Interviewer: What chemical problem does this site pose for a binder?

Designer: It mixes two demands. The target surface, mostly helical, has greasy and aromatic side chains lying among acidic and basic ones. A binder has to cover the greasy part while placing the right charge opposite each charged residue.

Interviewer: Which proteins are we discussing?

Designer: The target is a nucleotidyltransferase from unclassified Eubacteriales, possibly just one domain of it. The binder is a 71-residue minibinder. Structures and outcomes here are computed, not measured: each effect rests on how a structure prediction model scores the interface.

Target sequence: MRVEIIIGGGVESMADGVIELIVTIVEDYAREIRKRENEVAGIYLYGSYAKGVSSSDSDIDVAIVIDRKEVDVFDEQLKYMRYRRKIDTRIEPHIFIKDELSSDIFWGSIKNQLIKIA

Starting binder: QVNVPEELQLIRADLAIIVAQHGESVREKVEAHAKRQGVSFEQAAVEVLESKFTEEELEIFLELFFEWVAQ

Computed backbone of the complex, before any changes:
């Protein structure tokens, strides 16, 4: 797995070993999700770990794309926060609705940095 | 196997994050509900949120949410 390293004052770079450990954590999270959910179109790592600029205190940003038409994002956020508790509490889930991806500004801003986990 | 106090700390930390992320959306829903039903903001918050939480989670969420609103 190749990780772009961004070098600047105060920004830490990430070694391949760190990203591999983070991917393993997110794979465990995805496995927990798949046990309980059958309408998830994709699970992706993004954010500082995906961009190679993380620190030890960085959140593990995880995009979860739901393939269901009528979704209460608050209810989904609660559910996916509950799933992370026995995996790693650094995981920060962000819920996307598949049919709304093309109009989602935040998805547009992260879609080129995604690492597909599941 | 997590002790009850440790589990409550994890729940509180999760709910604090959720209030920080979703507080504005929840406030808007609660305000709309209060107006539709003619109840106080606080009663509306209970009515909107109680089905989403256990009693213990609800108490924690409401405490955090009302503190967040008051800022």
């Amino acid at each position: 797995m190749r990780v772009e390293i961004i070098i600047g004052g105060g920004v830490e770079s990430m070694a391949d070993g760190v990203i591999e450990l983070i991917v393993t954590i997110v794979e465990d999270y995805a496995r927990e999700i798949r046990k309980r959910e059958n309408e998830v179109a994709g699970i992706y790592l993004y954010g500082s770990y995906a961009k190679g600029v993380s620190s030890s205190d960085s959140d593990i940003d995880v995009a979860i794309v739901i393939d269901r038409k009528e979704v209460d994002v608050f209810d989904e956020q609660l559910k996916y926060m509950r799933y992370r508790r026995k995996i790693d509490t650094r995981i920060e889930p962000h819920i996307f609705i598949k049919d709304e991806l093309s109009s989602d500004i935040f998805w547009g801003s992260i879609k080129n940095q995604l690492i597909k986990i599941a | 196997q997590v002790n009850v106090p440790e589990e409550l700390q994890l729940i509180r930390a999760d709910l604090a994050i959720i209030v920080a992320q979703h507080g504005e959306s929840v406030r808007e829903k609660v305000e709309a509900h209060a107006k539709r039903q003619g109840v106080s903001f606080e009663q509306a918050a209970v009515e909107v949120l109680e089905s989403k939480f256990t009693e213990e989670e609800l108490e924690i969420f409401l405490e955090l949410f009302f503190e967040w609103v008051a800022q």

Interviewer: How does the starting binder sit on the target?

Designer: In the model, binder helix 1 does most of the work. I17, I18, H22 and V26 cover target residues F74, Q77, L78 and M81, while D14 pairs with target R84 and R85. Binder helix 2 adds L49 against F74 and K52 beside target D72 and D75. F53 follows in a loop, then E57 and F61 on helix 3, near target R82 and F74.

Interviewer: Assess whether I11M/K52R/F61H damages binding to the target.

Designer: It does; predicted binding suffers badly, so the starting design remains the incumbent. Before the change, I11 touches target R85, K52 pairs with D72 and D75, and F61 packs against F74. Afterwards the model finds no reliable placement, so there are no new contacts to read. F61H puts a more polar ring against greasy F74, which may hurt, but the three substitutions can't be separated.

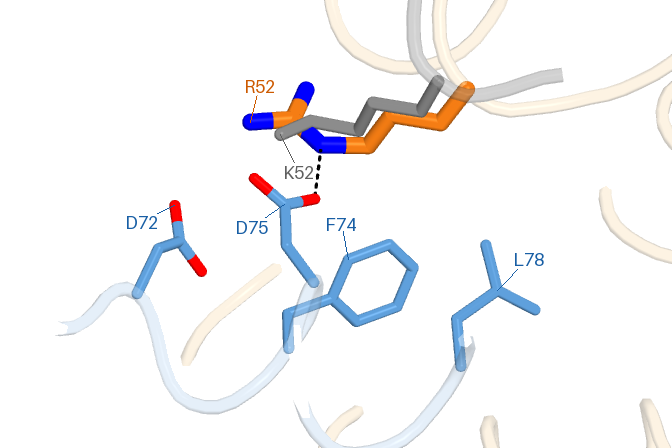
Close-up of K52R, old side chain gray and new one orange, with target residues D72, F74, D75 and L78 in blue. These views use one predicted model apiece and draw its polar contacts as dashes; the text counts only contacts that most of the models share.

Interviewer: Will A13Q/D14E/Q21L let the binder engage the target more strongly?

Designer: Yes, more strongly, by prediction, and this variant becomes the incumbent. All three positions are on helix 1. E14 keeps the negative charge, still pairs with target R84 and R85, and now packs on R84 too. L21 gives up Q21's hydrogen bonds to Q77 and E92 and only grazes Q77. Position 13 has no steady contact either way. The longer acid at 14 plausibly helps, but the gain belongs to the set.

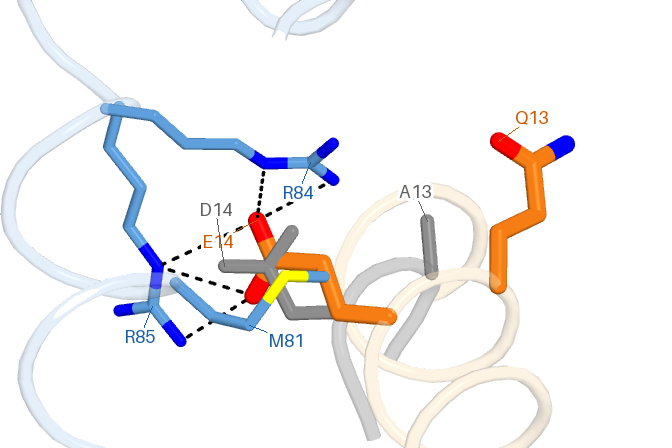
Close-up of D14E and A13Q with target residues M81, R84 and R85.

Interviewer: For binding to the target, is the E14L variant an upgrade or a downgrade?

Designer: A downgrade, and a large one in the predictions; E14 stays. It contacts M81, R84 and R85, with salt bridges to both arginines. With L14 the model no longer settles on a pose. This is a lone substitution, so the loss is its own. The likely reason is that leucine has no charge to offer two arginines.

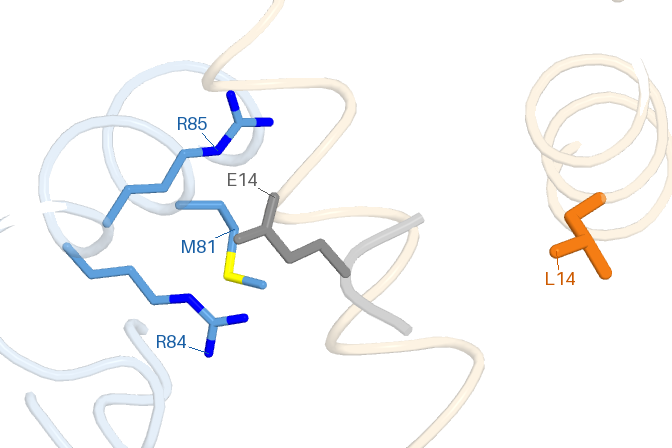
Close-up of E14L, laid onto the earlier design's pose, with target residues M81, R84 and R85.

Interviewer: Would you keep the E14K/I17F/E57D variant or drop it?

Designer: Drop it; binding is predicted to suffer heavily, and the incumbent is unchanged. E14 and E57 both pair with target arginines, E57 with R82 and R85, while I17 packs on M81. The variant yields no dependable pose. K14 would set positive charge against positive charge, a probable contributor, though F17 and D57 could share the blame.

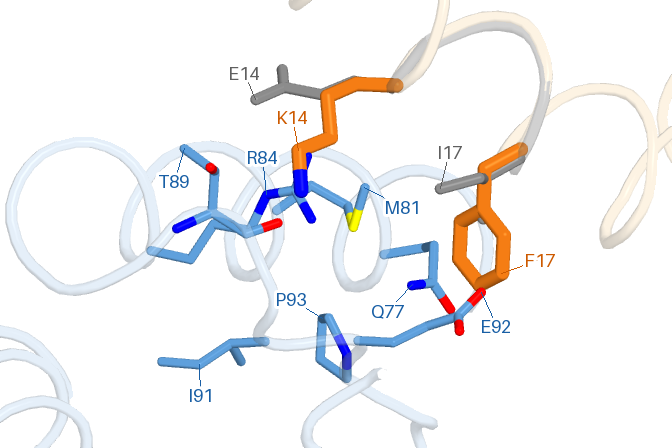
Close-up of E14K and I17F, laid onto the earlier design's pose, with target residues Q77, M81, R84, T89, I91, E92 and P93.

Interviewer: Evaluate how L49H/E57G affects this binder compared with the running best.

Designer: It probably underperforms the reference by a wide margin, so the incumbent holds. L49, on helix 2, packs on target F74, and E57 bridges R82 and R85. Both contacts vanish along with any trustworthy pose. Glycine has no side chain to carry E57's charge, which may be part of the problem; L49H may be another part.

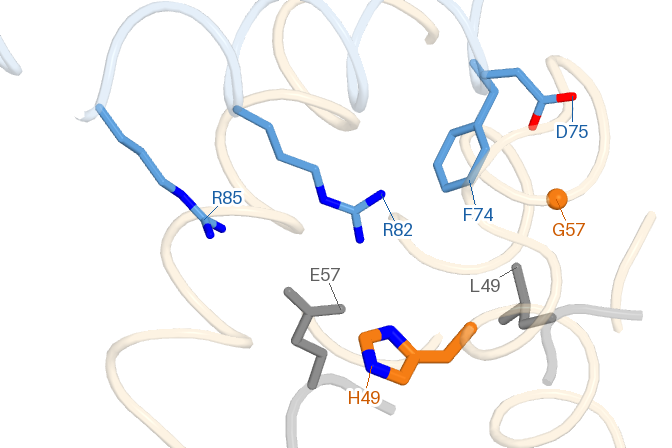
Close-up of E57G and L49H, laid onto the earlier design's pose, with target residues F74, D75, R82 and R85.

Interviewer: Assess whether A20R damages binding to the target.

Designer: It doesn't; predicted binding improves, and R20 joins the incumbent. A20, on helix 1, has no steady target contact. R20 forms a salt bridge with target E92, and this opposite-charge pairing probably accounts for the gain. It outweighs the loss of K29's salt bridge with D72.

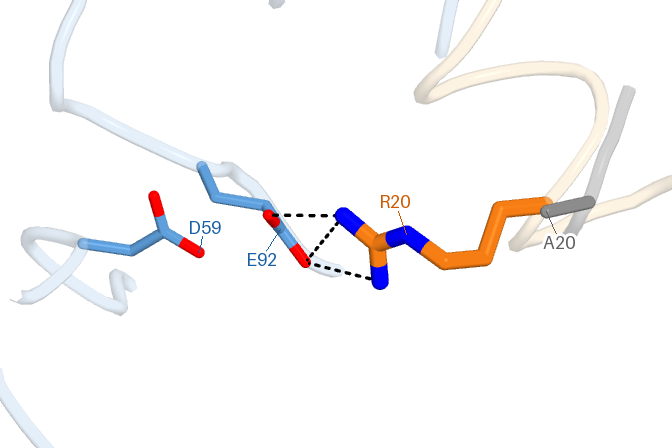
Close-up of A20R with target residues D59 and E92.

Interviewer: Will F53W let the binder engage the target more strongly?

Designer: No, far less strongly, the model says, so F53 stays. Oddly, W53 still packs on target F74 and L78, just as F53 does. The changes show up nearby: I18 loses L78 and M81, and L49 loses F74, while I18 gains Q77 and H22 gains V73. Perhaps the bulkier tryptophan disturbs its neighbors.

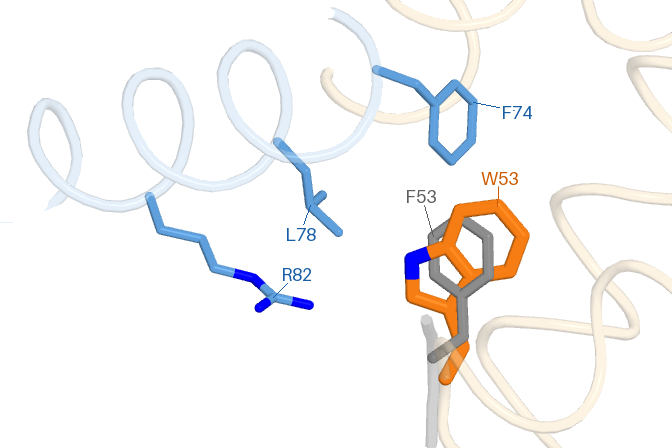
Close-up of F53W with target residues F74, L78 and R82.

Interviewer: For binding to the target, is the E14D/K52L/F61L variant an upgrade or a downgrade?

Designer: A steep downgrade, by prediction, and the incumbent stands. E14 currently pairs with R85, K52 with D72 and D75, and F61 packs on F74. None of this survives in a pose the model trusts. Leucine at 52 can't pair with the two aspartates, a likely cost, but the substitutions arrive together and none can be singled out.

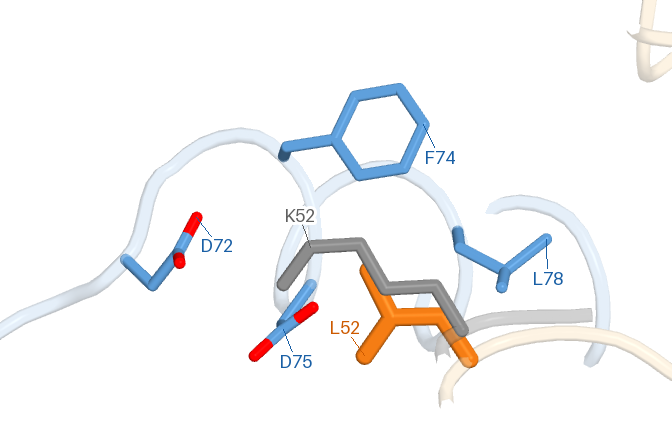
Close-up of K52L with target residues D72, F74, D75 and L78.

Interviewer: Would you keep the K35R variant or drop it?

Designer: Either way; predicted binding doesn't shift, and K35 is retained. This helix 1 position has no steady target contact with either side chain, and both are positively charged. That probably explains the indifference.

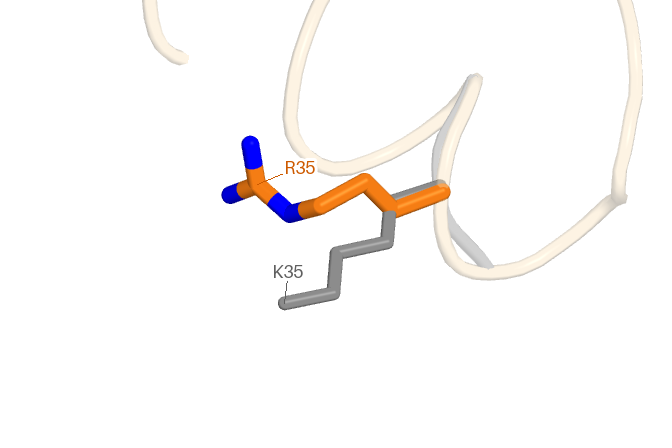
Close-up of K35R, with no target residue close enough to be drawn.

Interviewer: Evaluate how I17V/H22Q affects this binder compared with the running best.

Designer: It probably matches the reference, which stays the incumbent. V17 keeps I17's contacts with target M81 and E92. Q22 keeps H22's packing on F74 and Q77 and its hydrogen bond to Q77. Each substitution seems to preserve the character its spot needs, greasy at 17 and polar at 22. Some neighboring contacts shift, including the loss of K52's salt bridge with D72, without a net effect.

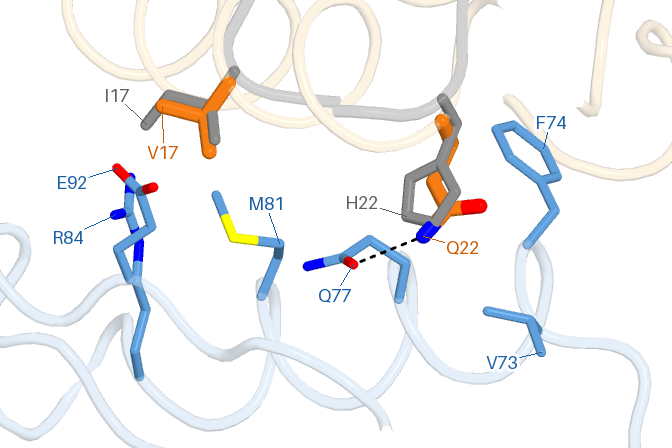
Close-up of H22Q and I17V with target residues V73, F74, Q77, M81, R84 and E92.

Interviewer: Assess whether E14W/V26L/K52H damages binding to the target.

Designer: It does; binding is predicted to suffer severely, and the incumbent is kept. W14 packs on L78, M81 and R82 but loses the salt bridge with R85. H52 swaps salt bridges with D72 and D75 for a hydrogen bond to D75, and its backbone bonds to R82. L26 merely brushes F74, where V26 packs. Lost charge pairing is the likeliest theme, though the shares are unknown.

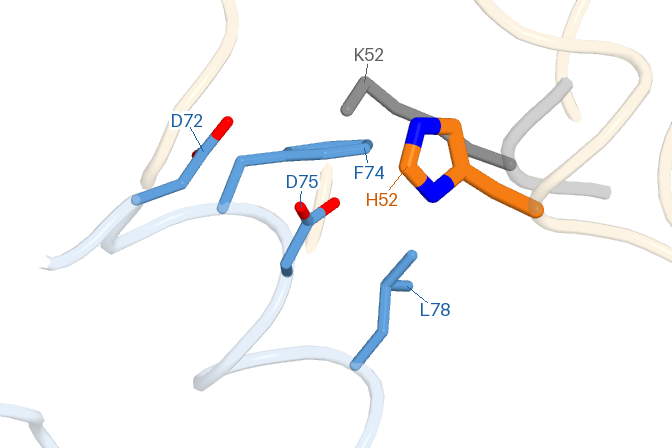
Close-up of K52H with target residues D72, F74, D75 and L78.

Interviewer: Will I18L let the binder engage the target more strongly?

Designer: No, much less strongly in the predictions, so I18 remains. I18 sits mid-interface on helix 1, against F74, L78 and M81. L18 keeps the first two and trades M81 for Q77. Leucine is just as greasy, so its different shape may be what matters, but the contacts alone don't explain so large a drop.

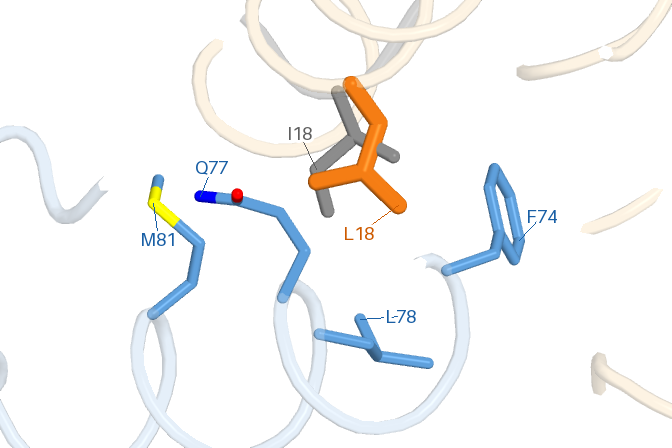
Close-up of I18L with target residues F74, Q77, L78 and M81.

Interviewer: For binding to the target, is the R20L/F53L variant an upgrade or a downgrade?

Designer: A downgrade, again predicted to be large, leaving the incumbent in place. L20 loses the salt bridge with E92 and touches nothing steadily. L53 keeps L78 but loses F74. Losing a charge at 20 and an aromatic ring at 53 both plausibly hurt; this variant can't apportion the damage.

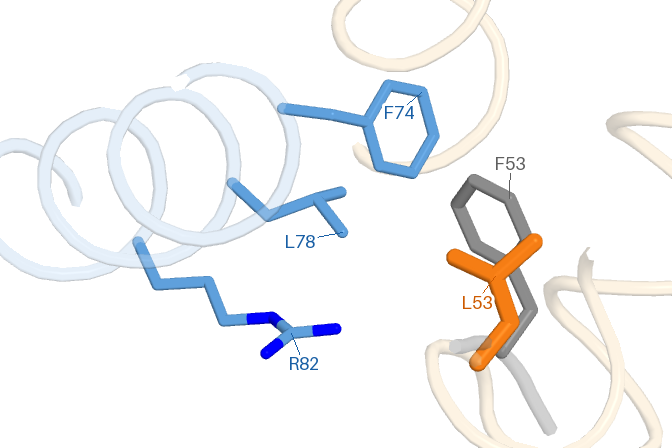
Close-up of F53L with target residues F74, L78 and R82.

Interviewer: Would you keep the K29R/T54P variant or drop it?

Designer: Keep it; predicted binding improves, and it becomes the incumbent. At the time of the change, K29 on helix 1 hardly reaches target D72, whereas R29 forms a salt bridge with it. P54, in the loop, only skims R82. K52 gives up D72, and E57 gives up R82. The new charge pair at 29 may drive the gain, but T54P could contribute.

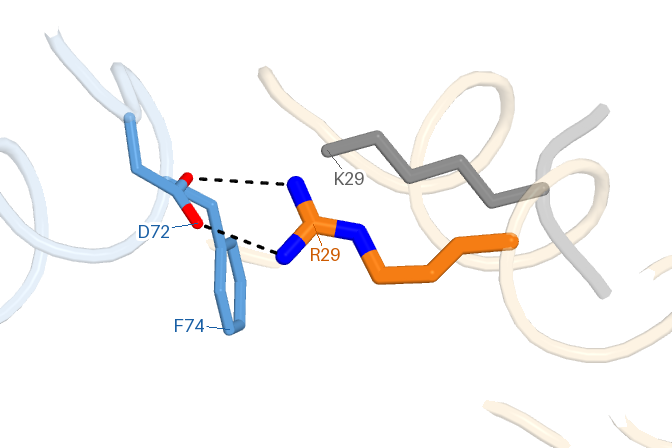
Close-up of K29R with target residues D72 and F74.

Interviewer: Evaluate how I17V/E57S affects this binder compared with the running best.

Designer: It probably underperforms the reference, and by a lot, so the incumbent stays. V17 again keeps M81 and E92. S57 loses E57's salt bridge with R85 and has no steady contact. Serine carries no charge, so E57S is the likelier culprit, especially as I17V is harmless beside H22Q. That remains an inference, not a separate test.

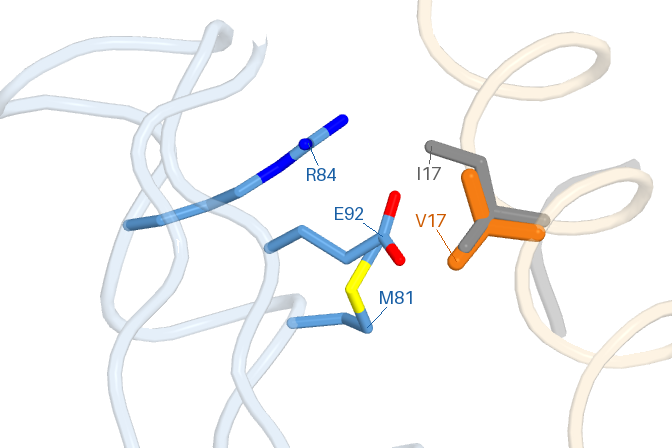
Close-up of I17V with target residues M81, R84 and E92.

Interviewer: Assess whether I17L/H22Y damages binding to the target.

Designer: It does; predicted binding suffers, though less drastically, and the incumbent is unchanged. L17 keeps E92 but loses M81. Y22 retains all of H22's contacts with V73, F74 and Q77. Elsewhere, R20 loses its salt bridge with E92 and F53 loses F74. The reduced greasy contact at 17 may matter, but the pair isn't separated.

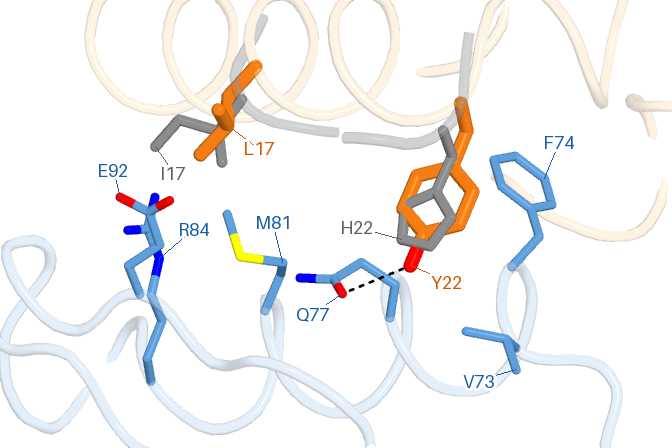
Close-up of H22Y and I17L with target residues V73, F74, Q77, M81, R84 and E92.

Interviewer: Will R20F let the binder engage the target more strongly?

Designer: No, less strongly, by prediction, and R20 stays. F20 loses the salt bridge with E92 and finds no steady contact of its own. I17 also lets go of E92, while E57 picks up R82. An uncharged ring can't replace arginine's pairing with an acid, the probable reason here.

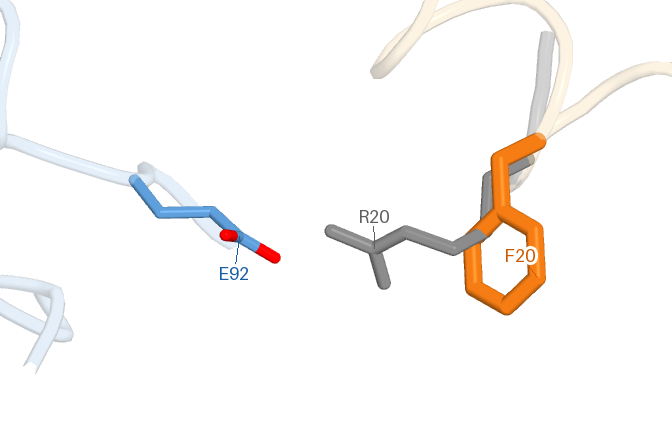
Close-up of R20F with target residue E92.

Interviewer: Which design stands at the end?

Designer: The K29R/T54P variant, which also carries A13Q, D14E, A20R and Q21L. It is predicted to be far better than the starting design, with a confidently modelled interface. Whether it really binds is unknown.

Best design: QVNVPEELQLIRQELAIIVRLHGESVRERVEAHAKRQGVSFEQAAVEVLESKFPEEELEIFLELFFEWVAQ

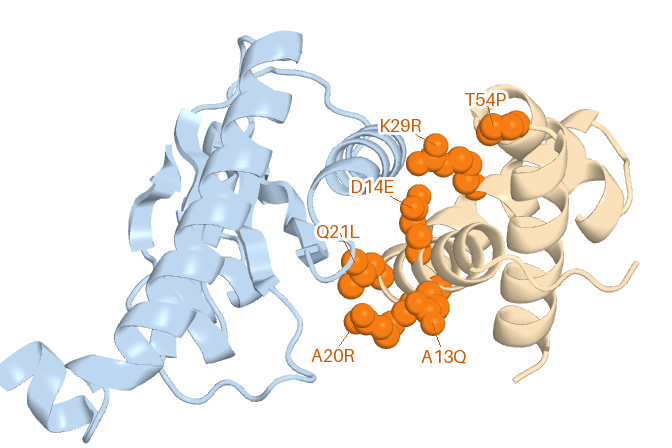
The whole final complex, target pale blue and binder pale orange, with side chains that differ from the start as orange spheres.

Interviewer: So what does this target want from a binder?

Designer: The predictions favor a greasy center ringed by matched charges. Around target F74, L78 and M81, keep I18 and F53: I18L, F53W and, in company, F53L all fare far worse. V26, L49 and F61 also cover F74, and variants altering them do badly, though always in combination. Position 17 accepts valine in one pairing; phenylalanine and leucine appear only in losing combinations.

For charge, put glutamate at 14 facing R84 and R85; losing its charge alone is very costly. Put arginine at 20 facing E92, where phenylalanine alone is worse. Acid at 57 and lysine at 52 look valuable, on evidence from combined substitutions only. Arginine at 29, reaching D72, arrives in a winning pair. Position 22 tolerates glutamine beside I17V, and position 35 is indifferent to lysine or arginine.

Above all, avoid uncharged or like-charged side chains opposite the target's charged residues, and don't assume that a similar greasy side chain will fit equally well.